The target was an ASCH domain-containing protein.

Target sequence: MERPKLGLIVREPYASLIVDGRKVWEIRRRKTRHRGPLGIVSGGRLIGQADLVGVEGPFSVEELLAHQEKHLAEEAFLRAYAKDEPLYAWVLENAFRYEKPLHVPRRPGRVMFVDLSEVRW

Starting minibinder sequence: NKKKEMLEILKDNLQNFKSVLKLMPPEYHKDLALEYKDELKLMVDMYGVKSVEKVYNKYEERINKSSKAADVYIKMLEEAIAVLEKELQ

Nothing here was measured; every structure and every outcome was a computed prediction.

The first round changed the binder's Ile9 to Glu and Ser19 to Arg, and in our computational screen the pair was predicted to weaken binding greatly. Both sat on the first helix, where Ile9 had only grazed the target's Arg107 and Gly109, while Ser19 had hydrogen-bonded to the target's Asp115. The variant could not be placed reliably on the target, so there were no new contacts to interpret, and neither substitution could be blamed alone. The starting design remained the reference.

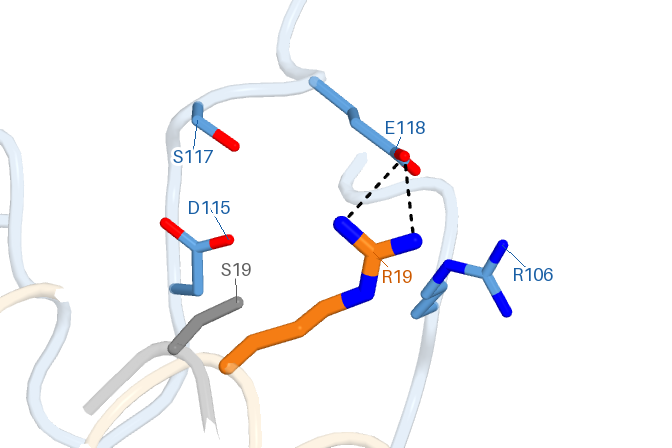
Ser19 to Arg near target Arg106, Asp115, Ser117 and Glu118, with the old side chain gray, the new one orange and target residues blue. The close-ups each come from a single predicted structure, whose polar contacts are dashed; the description keeps to bonds found in a majority of the models.

For the Glu35 to Met variant in round two, the modelled interface bound far better. On the binder's second helix, glutamate had rested against the target's Arg30 and Met112. Methionine kept both and also reached the target's Trp90, while binder Asp31 gained a salt bridge to target Arg33. A flexible, nonpolar chain probably suited these largely hydrophobic surroundings better than a carboxylate, which is costly to pull out of water. This variant became the reference.

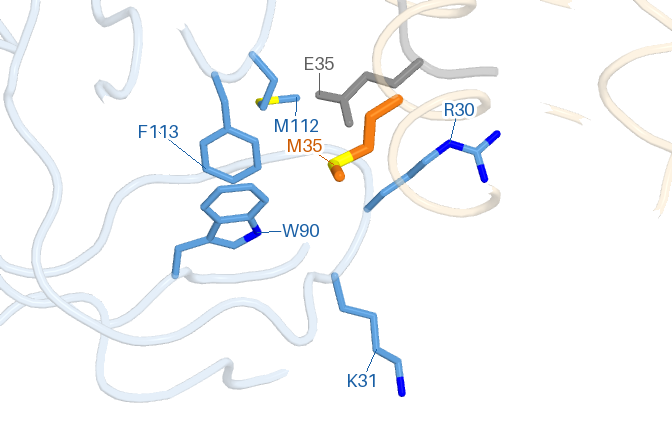
Glu35 to Met, with target Arg30, Trp90, Met112 and Phe113.

Round three changed Asn16 to Trp and Leu23 to Tyr, and when the binder carried both, its predicted affinity fell steeply. On the first helix, Asn16 had hydrogen-bonded to the target backbone at Phe113 and Asp115, and Leu23 had leaned on target Leu6. No trustworthy bound arrangement emerged. The aromatic rings may have been too bulky, although their effects could not be separated, and both were dropped.

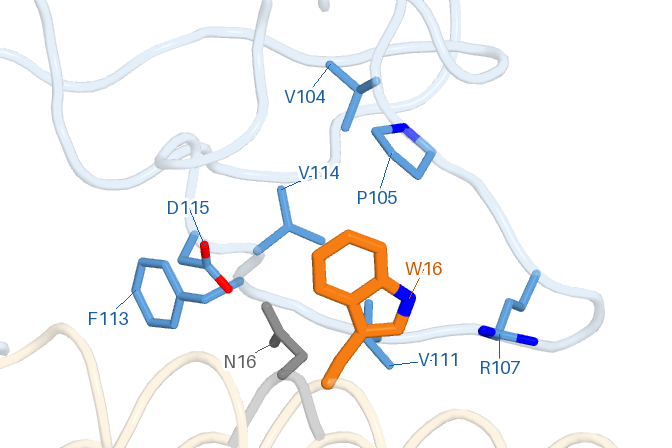
Asn16 to Trp, with target Arg107, Val111, Phe113, Val114 and Asp115.

The mutant of round four, Asn16 to His with Val20 to Tyr, was expected to bind far less avidly than the reference. Histidine gave up asparagine's backbone hydrogen bonds and engaged the target's Arg107 and Arg110 instead. One helical turn along, valine had nestled among the target's Leu6, Phe113 and Val114, whereas tyrosine met only Phe113. Either loss could have mattered, and neither substitution was kept.

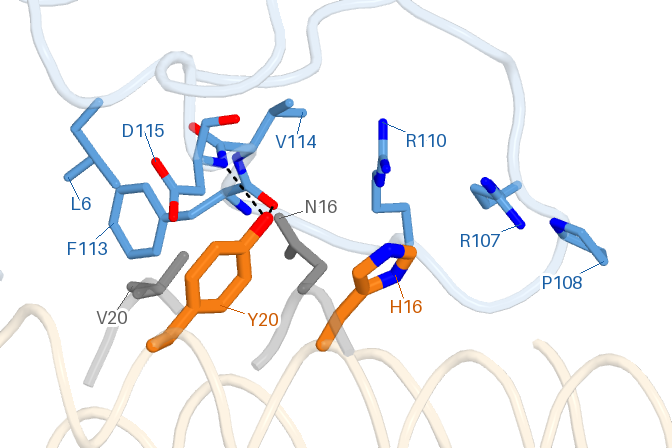
Asn16 to His and Val20 to Tyr, with target Leu6, Arg107, Arg110, Phe113 and Val114.

With Leu34 to Phe, in round five, the prediction was that the binder might well bind much as before. Both side chains lay against the target's Arg30 from the second helix, and the ring found no additional partner. The extra bulk apparently offered little here, so the reference kept its leucine.

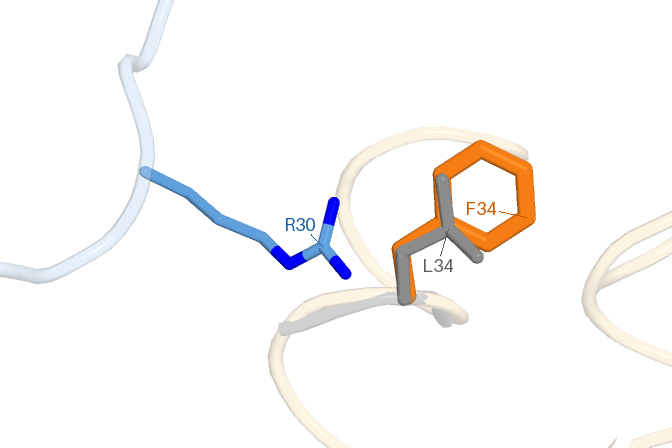
Leu34 to Phe beside target Arg30.

Under Asp12 to Leu, in round six, the computed affinity hardly moved. This first-helix aspartate had formed a salt bridge with the target's Arg106 and touched its Pro108. Leucine retained only the proline contact, and binder Gln15 also lost its hydrogen bond to that arginine. These polar links therefore seemed dispensable, perhaps because water competed for them. Asp12 stayed.

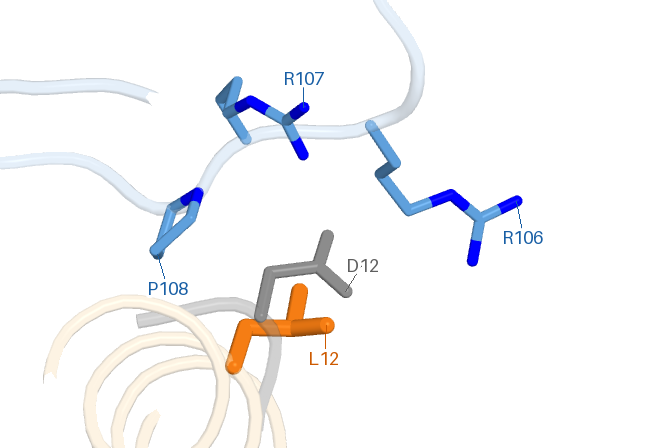
Asp12 to Leu, with target Arg106, Arg107 and Pro108.

Round seven combined Met24 to Phe with Asp31 to Glu, and our screen predicted stronger binding. From the loop between the binder's first two helices, phenylalanine kept methionine's contacts with target His34 and Phe113 and added target Leu6. On the second helix, the longer glutamate preserved the salt bridge to target Arg33 and gained hydrogen bonds to that residue's backbone and to target Thr32. Both changes plausibly helped, but this round could not divide the credit. They joined Met35 in the reference.

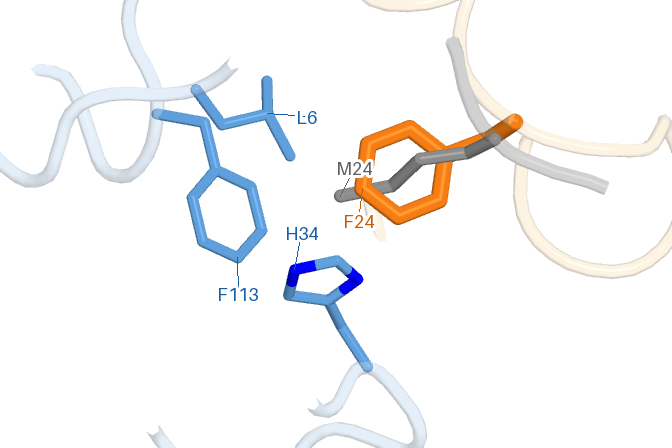
Met24 to Phe, with target Leu6, His34 and Phe113.

For the Met35 to Glu variant in round eight, the interface was predicted to bind far worse. Glutamate still touched the target's Arg30 and Met112 but let go of its Thr32 and Trp90, and binder Glu31 lost its new hydrogen bonds. This mirrored round two and suggested that methionine also helped to seat its neighbors. Met35 was retained.

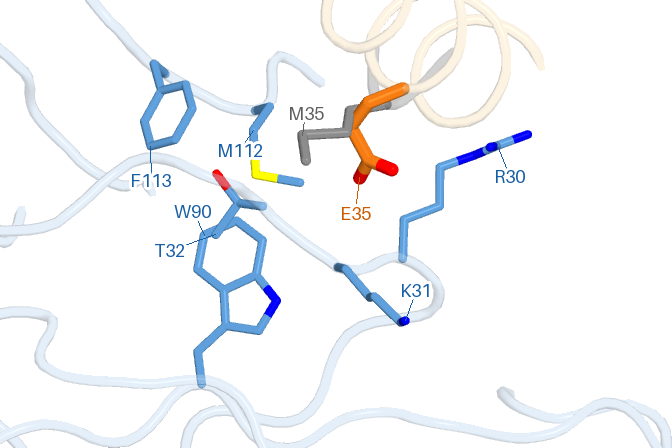
Met35 to Glu, with target Arg30, Thr32, Trp90 and Met112.

When the binder carried Glu27 to Lys, in round nine, its modelled affinity held roughly steady. This residue, early in the second helix, hydrogen-bonded to target Arg33 through its own backbone, and lysine did the same. A main-chain contact can survive a change of side chain, which probably explained why even a charge reversal was tolerated. The reference was unchanged.

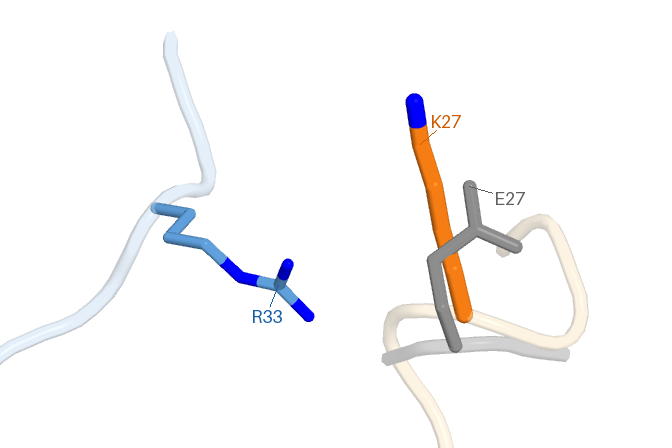
Glu27 to Lys beside target Arg33.

In round ten, the Phe24 to Ala mutant was expected to hold the target much less avidly than the reference. The ring had lain against the target's Leu6, His34 and Phe113, whereas alanine's methyl group made no lasting contact. This single substitution implied that the binder's loop needed a large hydrophobic side chain to reach that patch, as both methionine and phenylalanine had. Phe24 stayed.

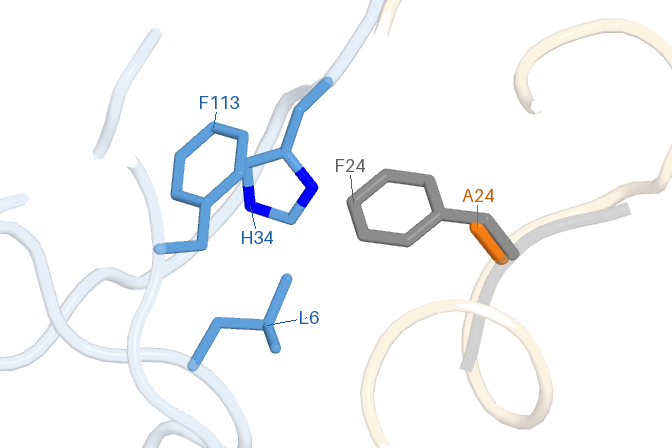
Phe24 to Ala, with target Leu6, His34 and Phe113.

With Leu42 to Lys, in round eleven, the binder was predicted to bind more avidly. Leucine, on the second helix, had rested on target Arg110, while lysine lay near target Arg29, a pairing of like charges that would ordinarily repel. Elsewhere, binder Tyr28 gained a hydrogen bond to the backbone of target Arg33, but the local contacts did not explain the improvement. Lys42 entered the reference alongside Phe24, Glu31 and Met35.

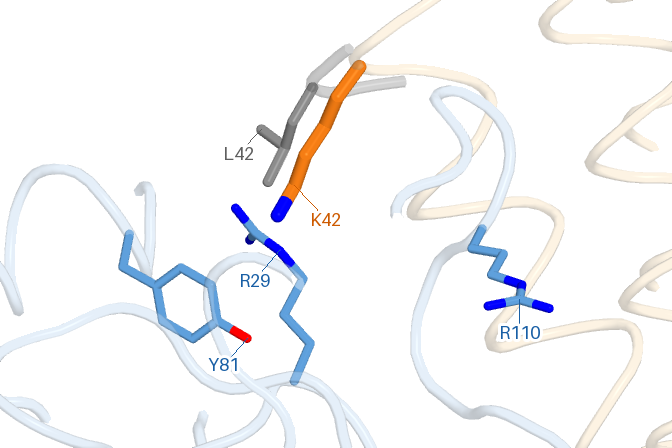
Leu42 to Lys, with target Arg29, Tyr81 and Arg110.

Under Val20 to Tyr, tried alone in round twelve, the computed affinity dropped sharply. Valine had fitted against the target's Phe113 and Val114, and with tyrosine the binder found no convincing placement. The likely reading was that the first helix ran too close to this target strand to admit a large ring, which also fitted round four. Valine was kept.

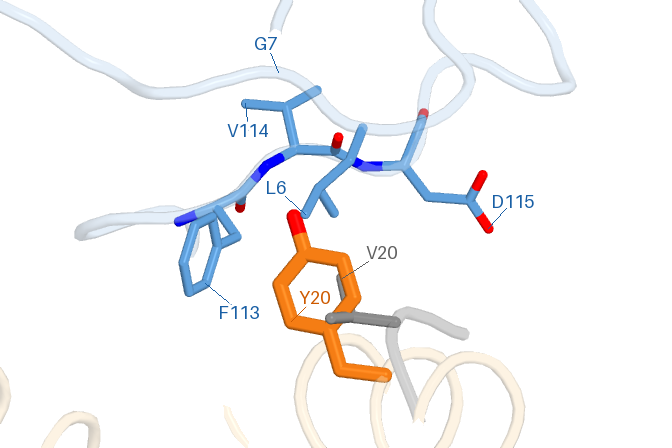
Val20 to Tyr, with target Leu6, Phe113, Val114 and Asp115.

Round thirteen changed Asp38 to Gln, which our screen predicted would weaken binding severely. From the second helix, aspartate had made a salt bridge with target Arg30. Neutral glutamine lay against target Arg29 instead, and gains elsewhere, including a hydrogen bond from binder Ser19 to target Asp115, did not compensate. The lost charge pair was the probable cause, and the substitution was set aside.

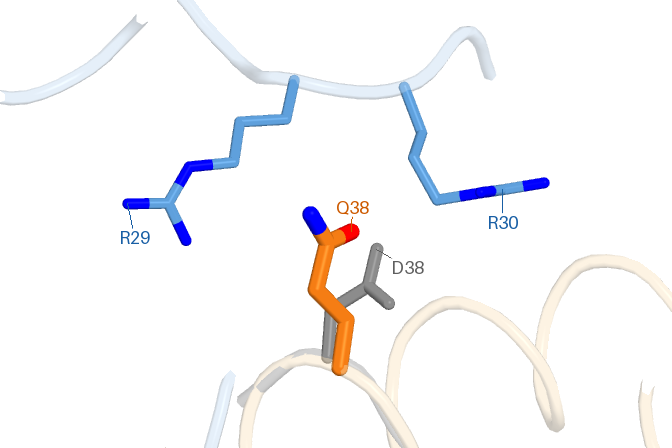
Asp38 to Gln, with target Arg29 and Arg30.

For the Asp38 to His variant in round fourteen, the modelled interface bound far worse. Histidine touched and hydrogen-bonded to target Arg29, but the salt bridge to target Arg30 was again gone. Two quite different polar side chains had now failed to replace aspartate, strengthening the inference that its negative charge mattered. Asp38 remained.

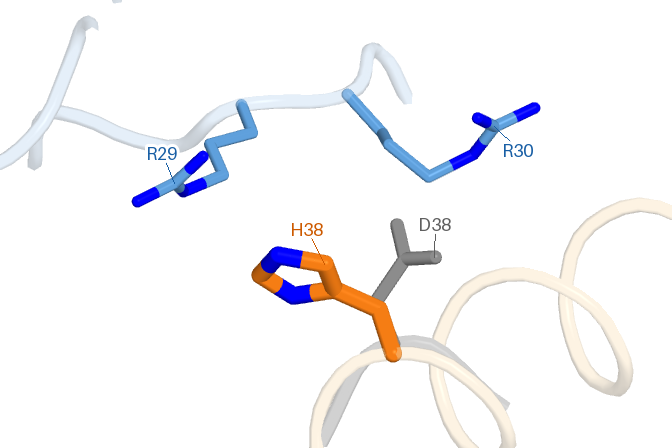
Asp38 to His, with target Arg29 and Arg30.

Round fifteen revisited Met35 to Glu, now in a binder carrying Lys42, and the predicted affinity fell a long way. Once more the contacts with target Thr32 and Trp90 disappeared, and this time binder Asn13 also lost its hydrogen bond to the backbone of target Gly109. The preference for methionine over glutamate had held in three backgrounds, and the reference stood.

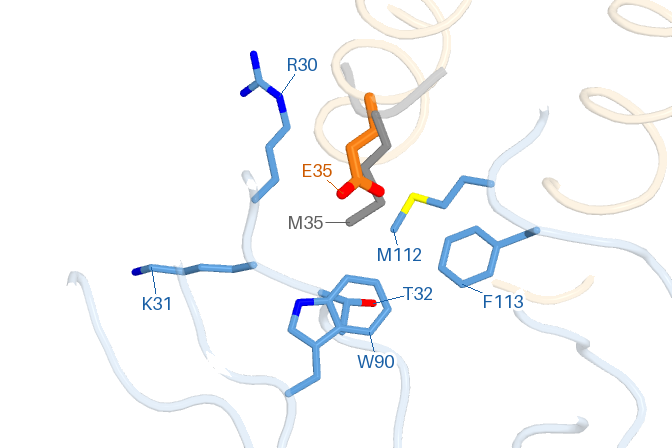
Met35 to Glu, with target Arg30, Thr32, Trp90 and Met112.

The Ile9 to Leu mutant of round sixteen was expected to bind about as well as the reference. On the first helix, isoleucine had touched the target's Pro108 and Gly109, while leucine touched only the glycine. The proline contact seemed to be worth little, leaving these two isomers nearly interchangeable. Ile9 was kept.

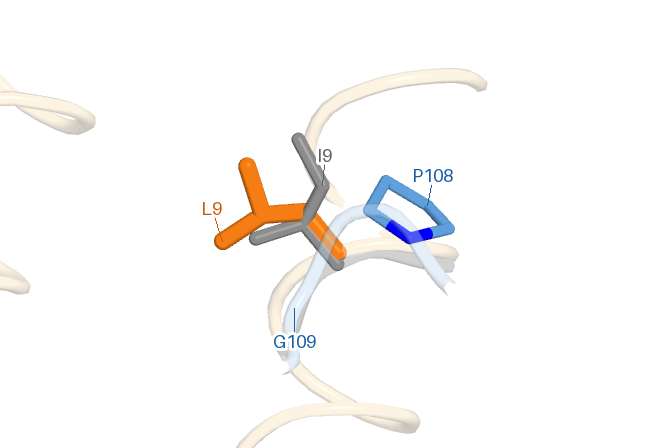
Ile9 to Leu, with target Pro108 and Gly109.

With Met35 to Phe, in round seventeen, the binder was predicted to bind far less avidly. Phenylalanine met the same target residues as methionine, namely Arg30, Thr32, Trp90 and Met112, so its partners alone did not account for the result. Contacts shifted along the first helix, however, where binder Val20 lost target Val114. Perhaps a rigid ring displaced the binder where a slender chain could adapt. Methionine stayed.

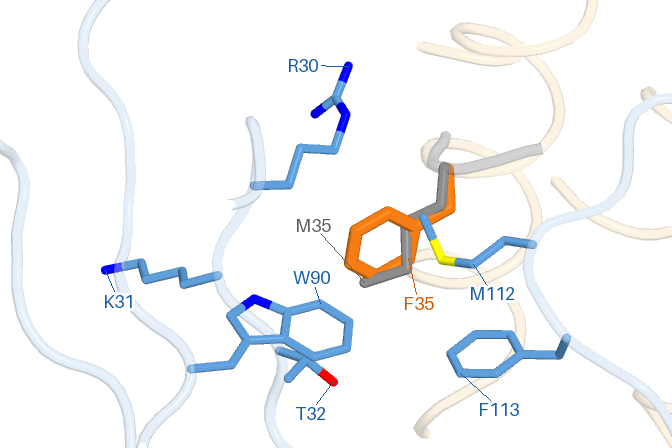
Met35 to Phe, with target Arg30, Thr32, Trp90 and Met112.

Under Glu8 to Val and Met43 to Val, in round eighteen, the computed affinity moved downward. On the first helix, Val8 settled against target Pro108, which glutamate had merely brushed. On the second, Val43 exchanged methionine's contact with target Val111 for one with target Arg110. Valine's short reach or its modest tendency to form helices may have been responsible, but neither substitution was tested alone, and neither was kept.

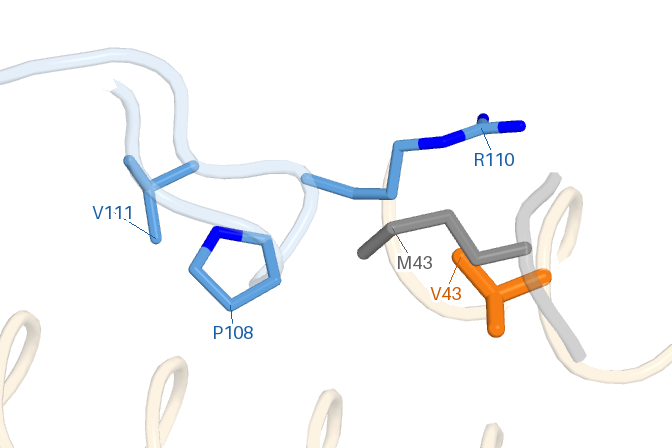
Met43 to Val, with target Pro108, Arg110 and Val111.

Round nineteen changed Glu39 to Pro, and our screen predicted much weaker binding. Glutamate had lain against target Val111; proline touched target Arg110 instead, and binder Met43 lost its hold on that valine too. Proline lacks the backbone amide hydrogen that a helix relies on, so it probably distorted the second helix. It was not carried forward.

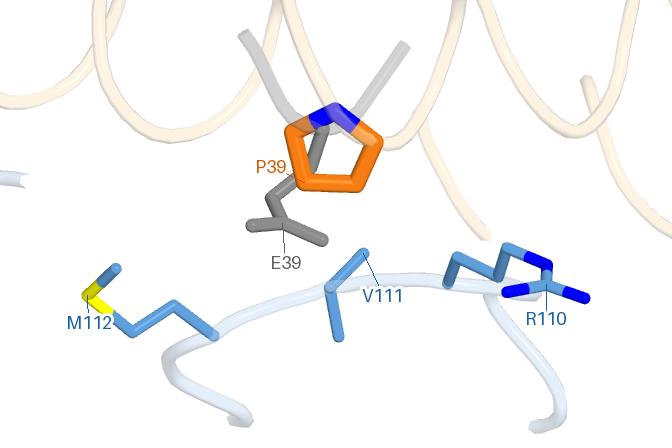
Glu39 to Pro, with target Arg110, Val111 and Met112.

The best design overall was thus the reference from round eleven, carrying Met24 to Phe, Asp31 to Glu, Glu35 to Met and Leu42 to Lys. It was predicted to bind far better than the starting design, and its interface was modelled with confidence.

Final sequence: NKKKEMLEILKDNLQNFKSVLKLFPPEYHKELALMYKDELKKMVDMYGVKSVEKVYNKYEERINKSSKAADVYIKMLEEAIAVLEKELQ

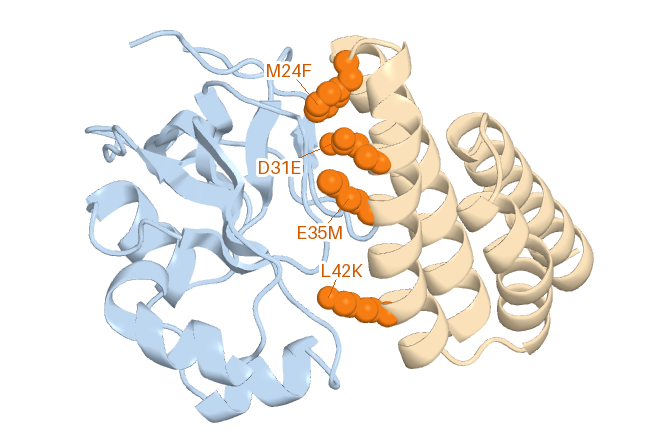
The whole final complex, with the target pale blue, the binder pale orange and the side chains that differ from the start as orange spheres.

Taken together, the predictions favored hydrophobic side chains of the proper size and shape at three binder positions. Position 35 did best with flexible methionine against the target's Trp90 and Met112, position 24 with a large nonpolar residue such as phenylalanine against its Leu6 and His34, and position 20 with compact valine against its Phe113 and Val114.

Around these, the predictions favored a negative charge at binder position 38, where aspartate paired with target Arg30. They also supported the binder's Glu31, facing target Thr32 and Arg33, and its Asn16, bonded to the backbone of target Phe113, although those positions were only varied in pairs. Lysine was preferred to leucine at binder position 42 for reasons that stayed unclear, while positions 9, 12, 27 and 34 each tolerated the one alternative tried. The binder changes to avoid, by these predictions, were glutamate or phenylalanine at 35, a tiny side chain at 24, a bulky ring at 20 and possibly at 16, loss of the acid at 38, and proline within the second helix at 39.